# Substitutions in a nanobody against bacterial single-stranded DNA-binding protein

Target, bacterial single-stranded DNA-binding protein: MAFGLNRCELIGRLGADVTVNHLASGGRVANLSVATDESYLRNGERVDRTEWHRLVTFQDGLIDMLEKNARKGRLVYVEGKLQTRRWKKDGEDSDRFSTEILIVPGCRVQFLERPNGNGGGHAAPPAQEAAAPQGGAPESMQDFDDDIPF

Starting nanobody, numbered sequentially along the chain: QVQLVESGGGLVQPGGSLRLSCAASGFTFDNYFMNWVRQPPGKGLEWVSGILDGDVYTTYADSVEGRFTIIRDNDKKMVYLQMTSLKTEDTAVYYCAKDNYPIGDPSSGTSTLTSEGQGTQVTVSS

In silico complex, binder last:
């Protein structure tokens, strides 16, 4: 029973509503695209950087929850395992590789904000601000958590 | 190039037990759901059970849940079906099948099953 540790977790925003496909066996597969904002400063200037992650699950109960809750722009916490799959596209001689986060039993998926509402005395960030970069780092980035102008 | 070879069938009495085996080759075994399907005499194929890598996901048709156990061994590239409490209605040719859903490429759409073997006959008779 000994094997290595393969575990990842992330917090990010959904890039689209969940996609659910039906397997020929009657089961389902759900796919999520999650963005993490990894922007940083270089010589005092903001450099925008977004990393995109593919998440996959086959668990019916989780898929039911995702169909109800996984909407574009929502903030989500996810645990899973990394999996890089080799596959060959029809008509090609070379292999392709795809890395995804597979959400397996025992992994949590938790939405961190109420949809379109206040969360327990805190104002939730607008979903549009997280989901749609608008060509740069405009003044809206100066509304940080720890300094709200009056 | 996909090869699936079933074995382990036979004649058993109602209430008996049997274990089917499927040896797989010609594809990256770990990347695909593996399934058992069966064809009862004079009927079409019906799905029995499915499993993804390890013991992460198993699913069963209602008619066999609690009596059949699907098992997967990725090191040996084997799938097993442990059958217990067998009924005459379980009489069928059993086939091992690969689900063609490519986990790494969800945009390729519709999933189908590939059943390449000759199957193994299970006969439950009193």
């Amino acid at each position: 029973m000994a094997f290595g540790l393969n575990r990842c977790e992330l917090i990010g925003r959904l890039g689209a509503d969940v996609t659910v496909n039906h397997l020929a066996s009657g089961g389902r597969v759900a796919n999520l695209s999650v963005a993490t904002d990894e922007s940083y400063l270089r010589n005092g200037e903001r450099v925008d950087r977004t990393e995109w992650h593919r998440l996959v699950t086959f668990q019916d109960g989780l898929i039911d929850m995702l169909e109800k809750n996984a909407r574009k722009g929502r903030l989500v916490y996810v645990e899973g395992k990394l999996q890089t799959r080799r596959w060959k596209k029809d008509g090609e001689d070379s292999d392709r590789f795809s890395t995804e986060i597979l959400i397996v039993p025992g992994c949590r998926v938790q939405f961190l904000e109420r949809p379109n509402g206040n969360g327990g005395g805190h104002a939730a960030p607008p979903a549009q601000e997280a989901a749609a970069p608008q060509g740069g780092a405009p003044e809206s980035m100066q509304d940080f958590d720890d300094d709200i102008p009056f | 190039q996909v090869q699936l070879v079933e074995s382990g069938g036979g004649l058993v009495q109602p209430g008996g037990s049997l274990r089917l085996s499927c040896a797989a080759s010609g594809f990256t075994f770990d990347n695909y759901f593996m399934n058992w399907v069966r064809q009862p005499p004079g009927k079409g194929l019906e799905w029995v059970s499915g499993i993804l890598d390890g013991d992460v996901y198993t699913t069963y048709a209602d008619s066999v849940e609690g009596r059949f156990t699907i098992i997967r061994d990725n090191d040996k590239k084997m799938v097993y079906l442990q059958m217990t409490s067998l009924k005459t209605e379980d009489t069928a040719v059993y086939y091992c099948a690969k689900d063609n859903y490519p986990i790494g490429d969800p945009s390729s759409g519709t999933s189908t099953l590939t059943s390449e073997g000759q199957g193994t006959q299970v006969t439950v008779s009193s």

All structures and changes in binding described here were predicted by computation, and none was checked experimentally.

## G54P+P106T

The first variant, G54P+P106T, was predicted to bind more tightly than the starting nanobody. The starting design could not be placed reliably on the target, whereas this one settled into a defined position. Binder T106 rested against target N31, while P54 made no consistent contact.

Replacing proline with threonine frees the backbone and adds a small polar side chain, which may have helped the long CDR3 loop fit against the target's strands. Proline at 54 may have stiffened its own loop. Neither substitution was tested alone, and both entered the parent sequence.

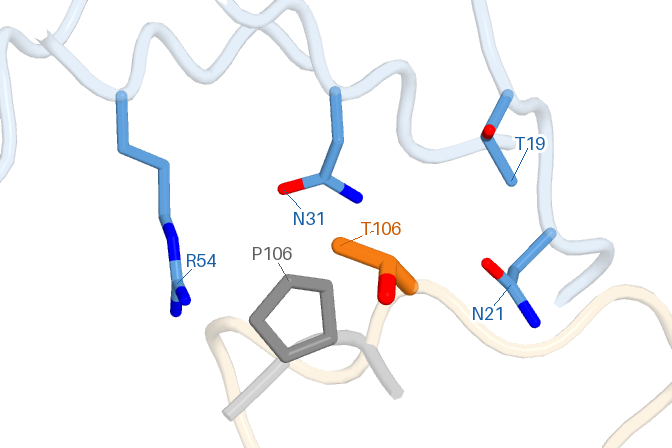
P106T near target T19, N21, N31 and R54, with the old side chain in gray, the new one in orange and target residues in blue. Dashes in these pictures mark polar contacts in a single prediction; the text counts only contacts that most of the models share.

## D105E+T112V

Predicted binding was reduced by D105E+T112V. In the parent sequence, the backbone of D105 hydrogen-bonded to target N31, and T112 grazed target A24. The variant had no dependable binding position. Glutamate could in principle have made the same backbone bond, so the contacts alone did not explain the loss. Neither substitution was kept.

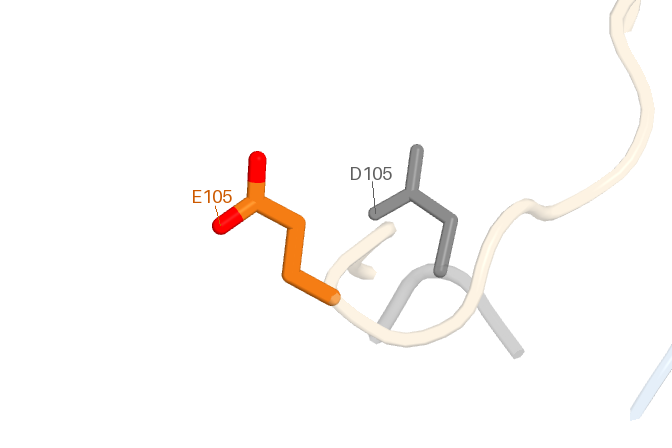
D105E overlaid on the parent's pose, with no target residue near enough to be drawn.

## N31Y+D99K

N31Y+D99K was predicted to be strongly deleterious and was dropped. Binder N31 had lightly touched target R85, R86 and W87, and D99 had hydrogen-bonded to the backbone of target A24. After the change, no convincing complex emerged. Lysine reverses the charge and cannot accept a hydrogen bond as aspartate does, while tyrosine may have been too bulky for position 31. Either could have been responsible.

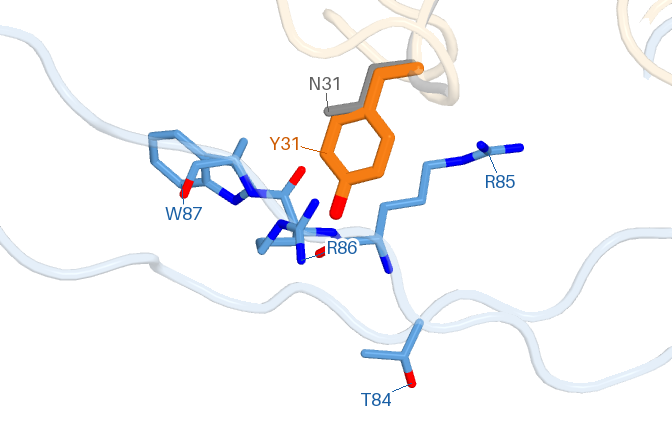
Binder N31Y overlaid on the parent's pose, beside target T84, R85, R86 and W87.

## Y57P+S111D

With Y57P+S111D, predicted binding was much weaker, and the parent sequence stood. Y57 had lain against target L23 and F58. S111 had paired backbone to backbone with target H22 and hydrogen-bonded to the backbone of target A24.

The variant lost its defined placement. Proline removes the aromatic surface and can distort a strand, while aspartate may have brought an unwelcome charge into a close backbone pairing.

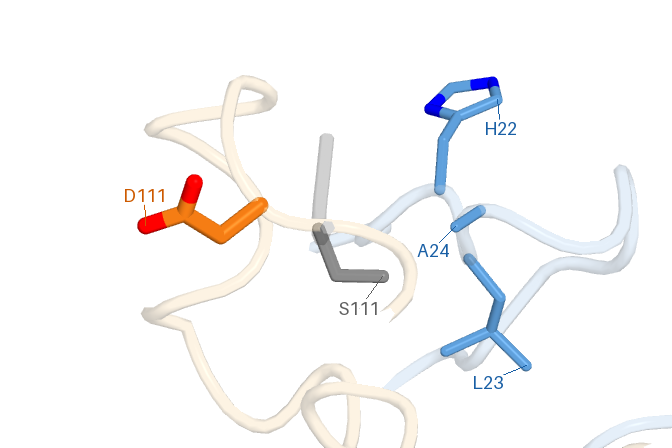
S111D overlaid on the parent's pose, next to target H22, L23 and A24.

## L52D

The single substitution L52D was predicted to be very harmful and was discarded. L52 had made a hydrophobic contact with target F58, and with aspartate there the nanobody could no longer be positioned with confidence. The likely reason is that burying a carboxylate against a phenyl ring strips away its water without supplying a polar partner.

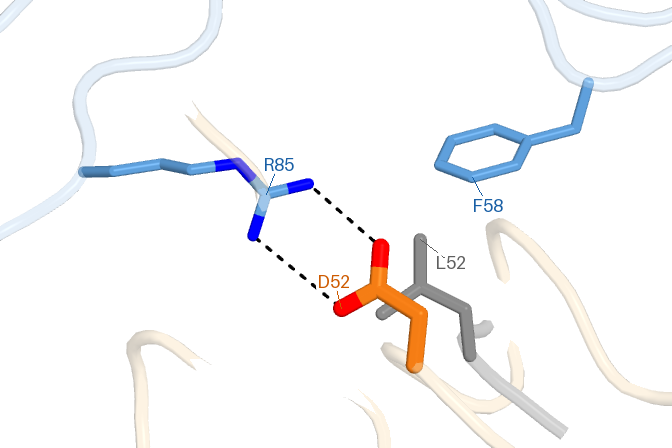
L52D with target F58 and R85.

## N31W+N35I

The N31W+N35I variant was predicted to bind far more weakly and was not retained. Both binder asparagines had made only glancing contacts, N31 with target R85, R86 and W87, and N35 with target S25, yet no reliable arrangement survived their replacement. As with N31Y, a large ring may have crowded the edge of the site, although each time another substitution could have done the damage.

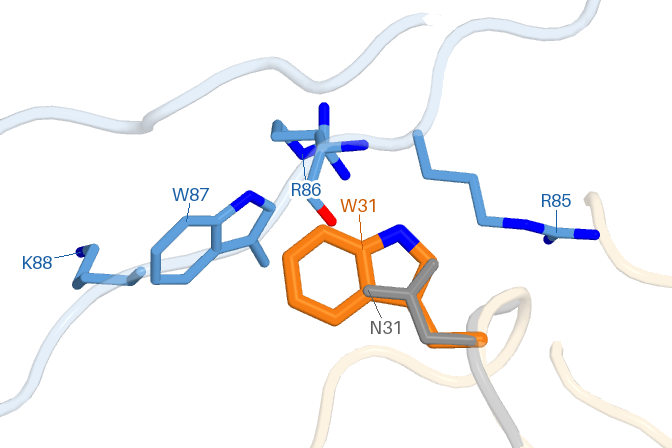
Binder N31W overlaid on the parent's pose, near target R85, R86, W87 and K88.

## G104F

G104F improved predicted binding. The backbone of G104 had hydrogen-bonded to target R54, whereas F104 leaned against target W87 and the backbone of binder I103 took over the bond to R54. Binder D53 also gained a salt bridge with target R85, and S108 a hydrogen bond to the backbone of target V20, while S107 lost its backbone bond to target N21.

Contact between aromatic rings plausibly contributed, as may the rearranged polar bonds. F104 joined the parent sequence.

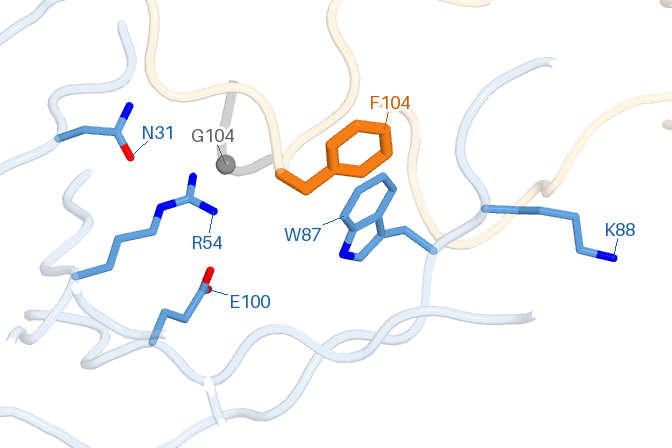
G104F among target N31, R54, W87, K88 and E100.

## I103L

I103L was predicted to be deleterious. Leucine preserved the backbone bond to target R54 and the contact with target R85, and also reached target F58. Elsewhere, S107 regained its bond to target N21, but Y57 lost a hydrogen bond to target S25 and G109 lost its backbone pairing with target V20. Moving the side chain's branch point may have nudged the loop at a cost to other contacts, and I103 stayed.

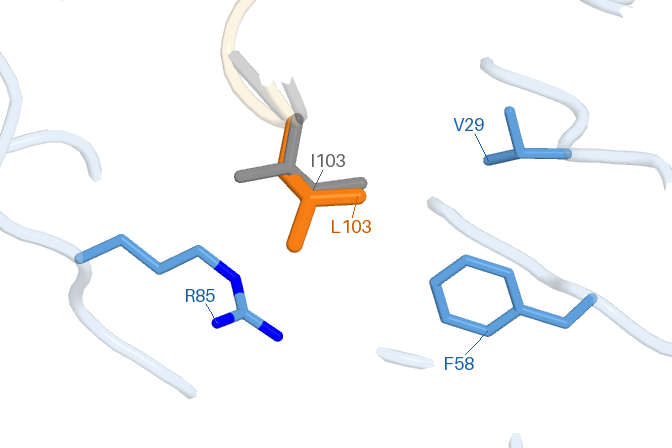
I103L with target V29, F58 and R85.

## P102E+F104G

Predicted binding was stronger with P102E+F104G, which became the parent sequence. P102 had made no lasting contact, while E102 brushed target W87. The restored G104 gave up the packing against W87 and only skimmed target N31 and R54.

The nanobody also shifted. Backbone bonds returned from D105 to target N31 and from S107 to target N21, while Y57, I103 and S108 lost their respective contacts with target L23, R54 and V20.

This variant differed from the G54P+P106T design only by P102E, which pointed to that substitution as the useful one. Glutamate may have suited the positive charge around target R85, or removing proline may have relaxed the loop.

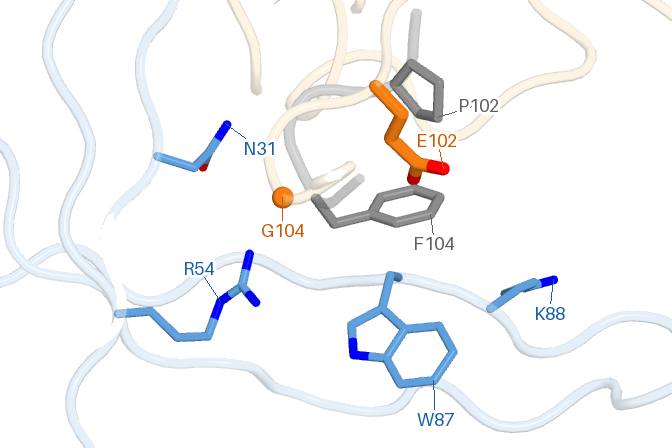
F104G and P102E with target N31, R54, W87 and K88.

## Y57A+D99I

Y57A+D99I sharply reduced predicted binding and was not carried forward. Y57 had been in contact with target F58, and D99 with the backbone of target A24. Alanine lacks the ring, isoleucine's side chain cannot hydrogen-bond, and the variant found no well-defined position. This agreed with the earlier losses involving these positions, though neither was ever changed alone.

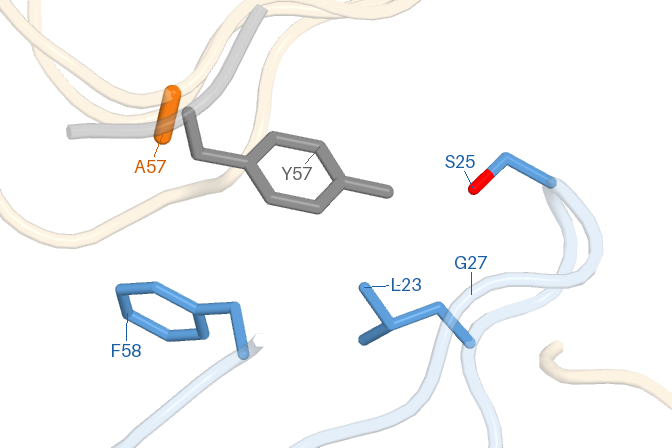
Y57A overlaid on the parent's pose, near target L23, S25, G27 and F58.

## V56I+Y101M

V56I+Y101M was predicted to be highly deleterious, leaving the parent sequence as it was. I56 touched target F58 and L102 just as valine had. Y101, however, had covered target N21, L23 and V29 and hydrogen-bonded to target N31, whereas methionine reached only N21. T106 also came away from target N31, although G109 gained a backbone bond to target N21. The loss of tyrosine's broad ring and hydroxyl seemed the likelier cause.

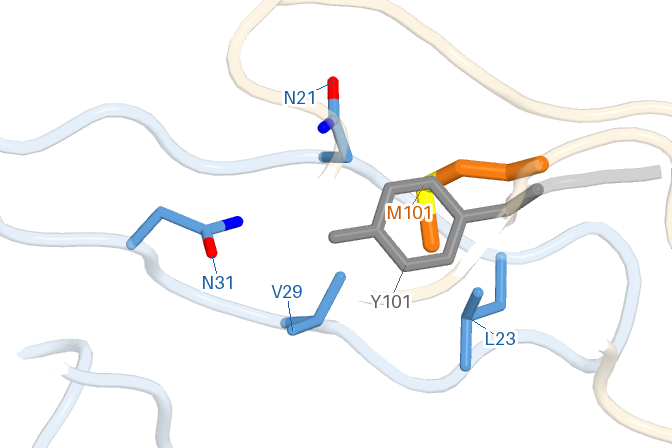
Y101M with target N21, L23, V29 and N31.

## D99L+S111L

Much weaker binding was predicted for D99L+S111L, and it was set aside. D99 and S111 had both hydrogen-bonded to the backbone of target A24, with S111 also pairing with target H22. The variant gave no trustworthy complex. Leucine side chains offer nothing to exposed backbone polar groups, and their bulk may have prevented a close approach.

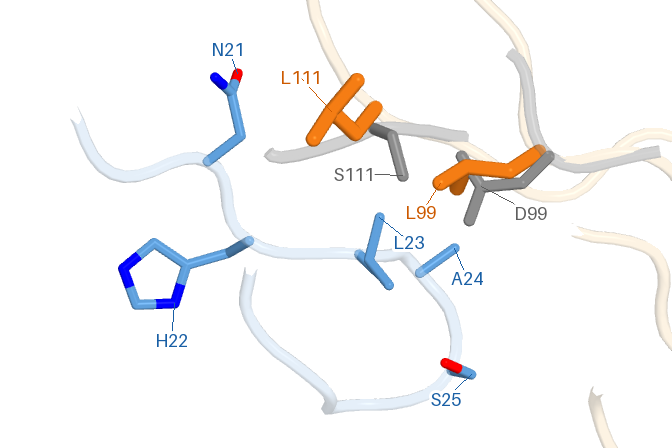
S111L and D99L overlaid on the parent's pose, along target N21, H22, L23, A24 and S25.

## D55E+Y101V

D55E+Y101V was predicted to be very harmful and was not adopted. D55 had no regular partner, and E55 only just reached target K81. V101 held on to target N21 and L23 but lost V29 and the hydrogen bond to N31. T106 again left target N31, and S111 lost its bond to target A24.

New contacts from S108, G109 and S111 to target V20, N21 and L23, respectively, apparently did not compensate. Like methionine, valine probably could not fill tyrosine's place.

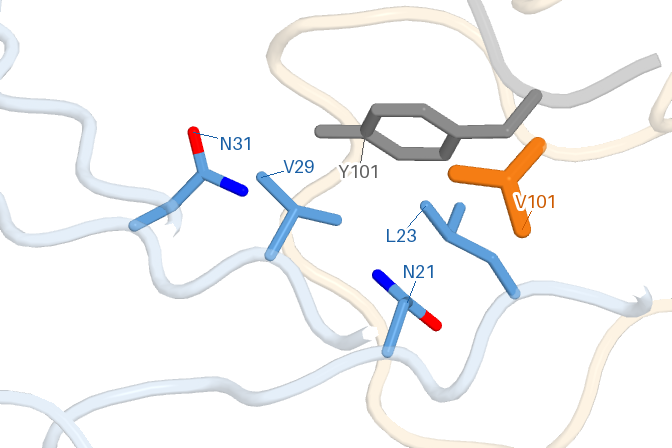
Y101V with target N21, L23, V29 and N31.

## D30E+F33I

The D30E+F33I variant was predicted to bind more tightly. D30 had bonded to target R85 through its backbone, while E30 formed a salt bridge with target R86, plausibly thanks to its longer reach. F33 had contacted target L23, V29 and F58, and the smaller I33 retained only L23. Y57 regained target L23, and V56 lost target L102.

The salt bridge may have outweighed the lost packing, or isoleucine may have made room for Y57. The two effects were not separated, and both substitutions passed into the parent sequence.

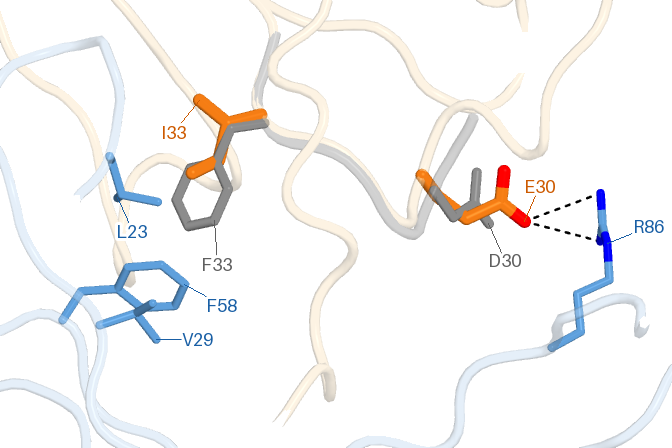
F33I and D30E with target L23, V29, F58 and R86.

## Y101R+I103V

Y101R+I103V weakened predicted binding, so neither substitution was kept. Of tyrosine's partners, R101 retained only target N21. V103 preserved a backbone bond to target R85 but no longer packed against it. Backbone bonds from D105, T106 and G109 to target N31, T19 and H22, respectively, also disappeared, suggesting that one or both original side chains had helped hold CDR3 in place.

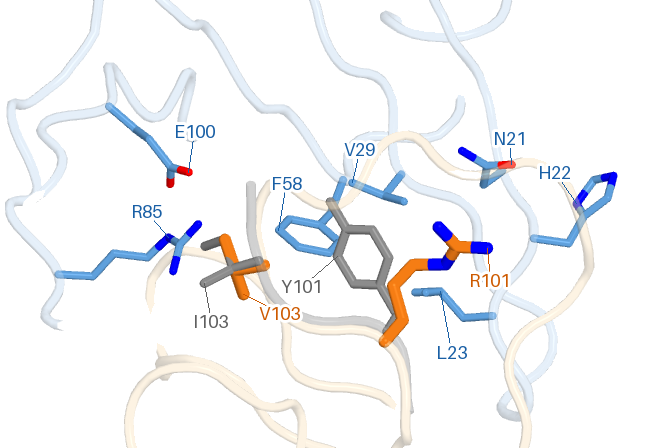
Y101R and I103V with target N21, H22, L23, V29, F58, R85 and E100.

## The final design and what the target favors

The best design carried D30E+F33I+G54P+P102E+P106T. It was predicted to bind far more tightly than the starting nanobody, although confidence in its modelled interface was only moderate.

Final sequence: QVQLVESGGGLVQPGGSLRLSCAASGFTFENYIMNWVRQPPGKGLEWVSGILDPDVYTTYADSVEGRFTIIRDNDKKMVYLQMTSLKTEDTAVYYCAKDNYEIGDTSSGTSTLTSEGQGTQVTVSS

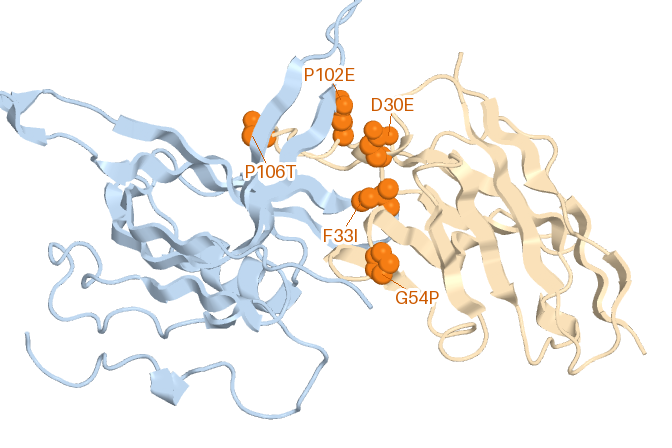
The whole final complex, with the target in pale blue, the binder in pale orange and the side chains that differ from the start as orange spheres.

The predictions favored a binder that laid CDR3 along target T19 to A24, largely through backbone hydrogen bonds from small residues: T106, S107, G109 and S111. Position 101 was best served by tyrosine, which both covered target N21, L23 and V29 and bonded to target N31. The patch formed by target L23 and F58 suited hydrophobic or aromatic side chains at binder 33, 52, 56 and 57. Target R86 and R85 suited acidic partners, here E30 and E102, with isoleucine preferred over leucine at 103.

The clearest things the predictions disfavored were a negative charge at binder 52 and replacement of Y101. On the less direct evidence of paired substitutions, they also argued against large aromatics at binder 31, removing the ring at 57, and replacing D99 or S111.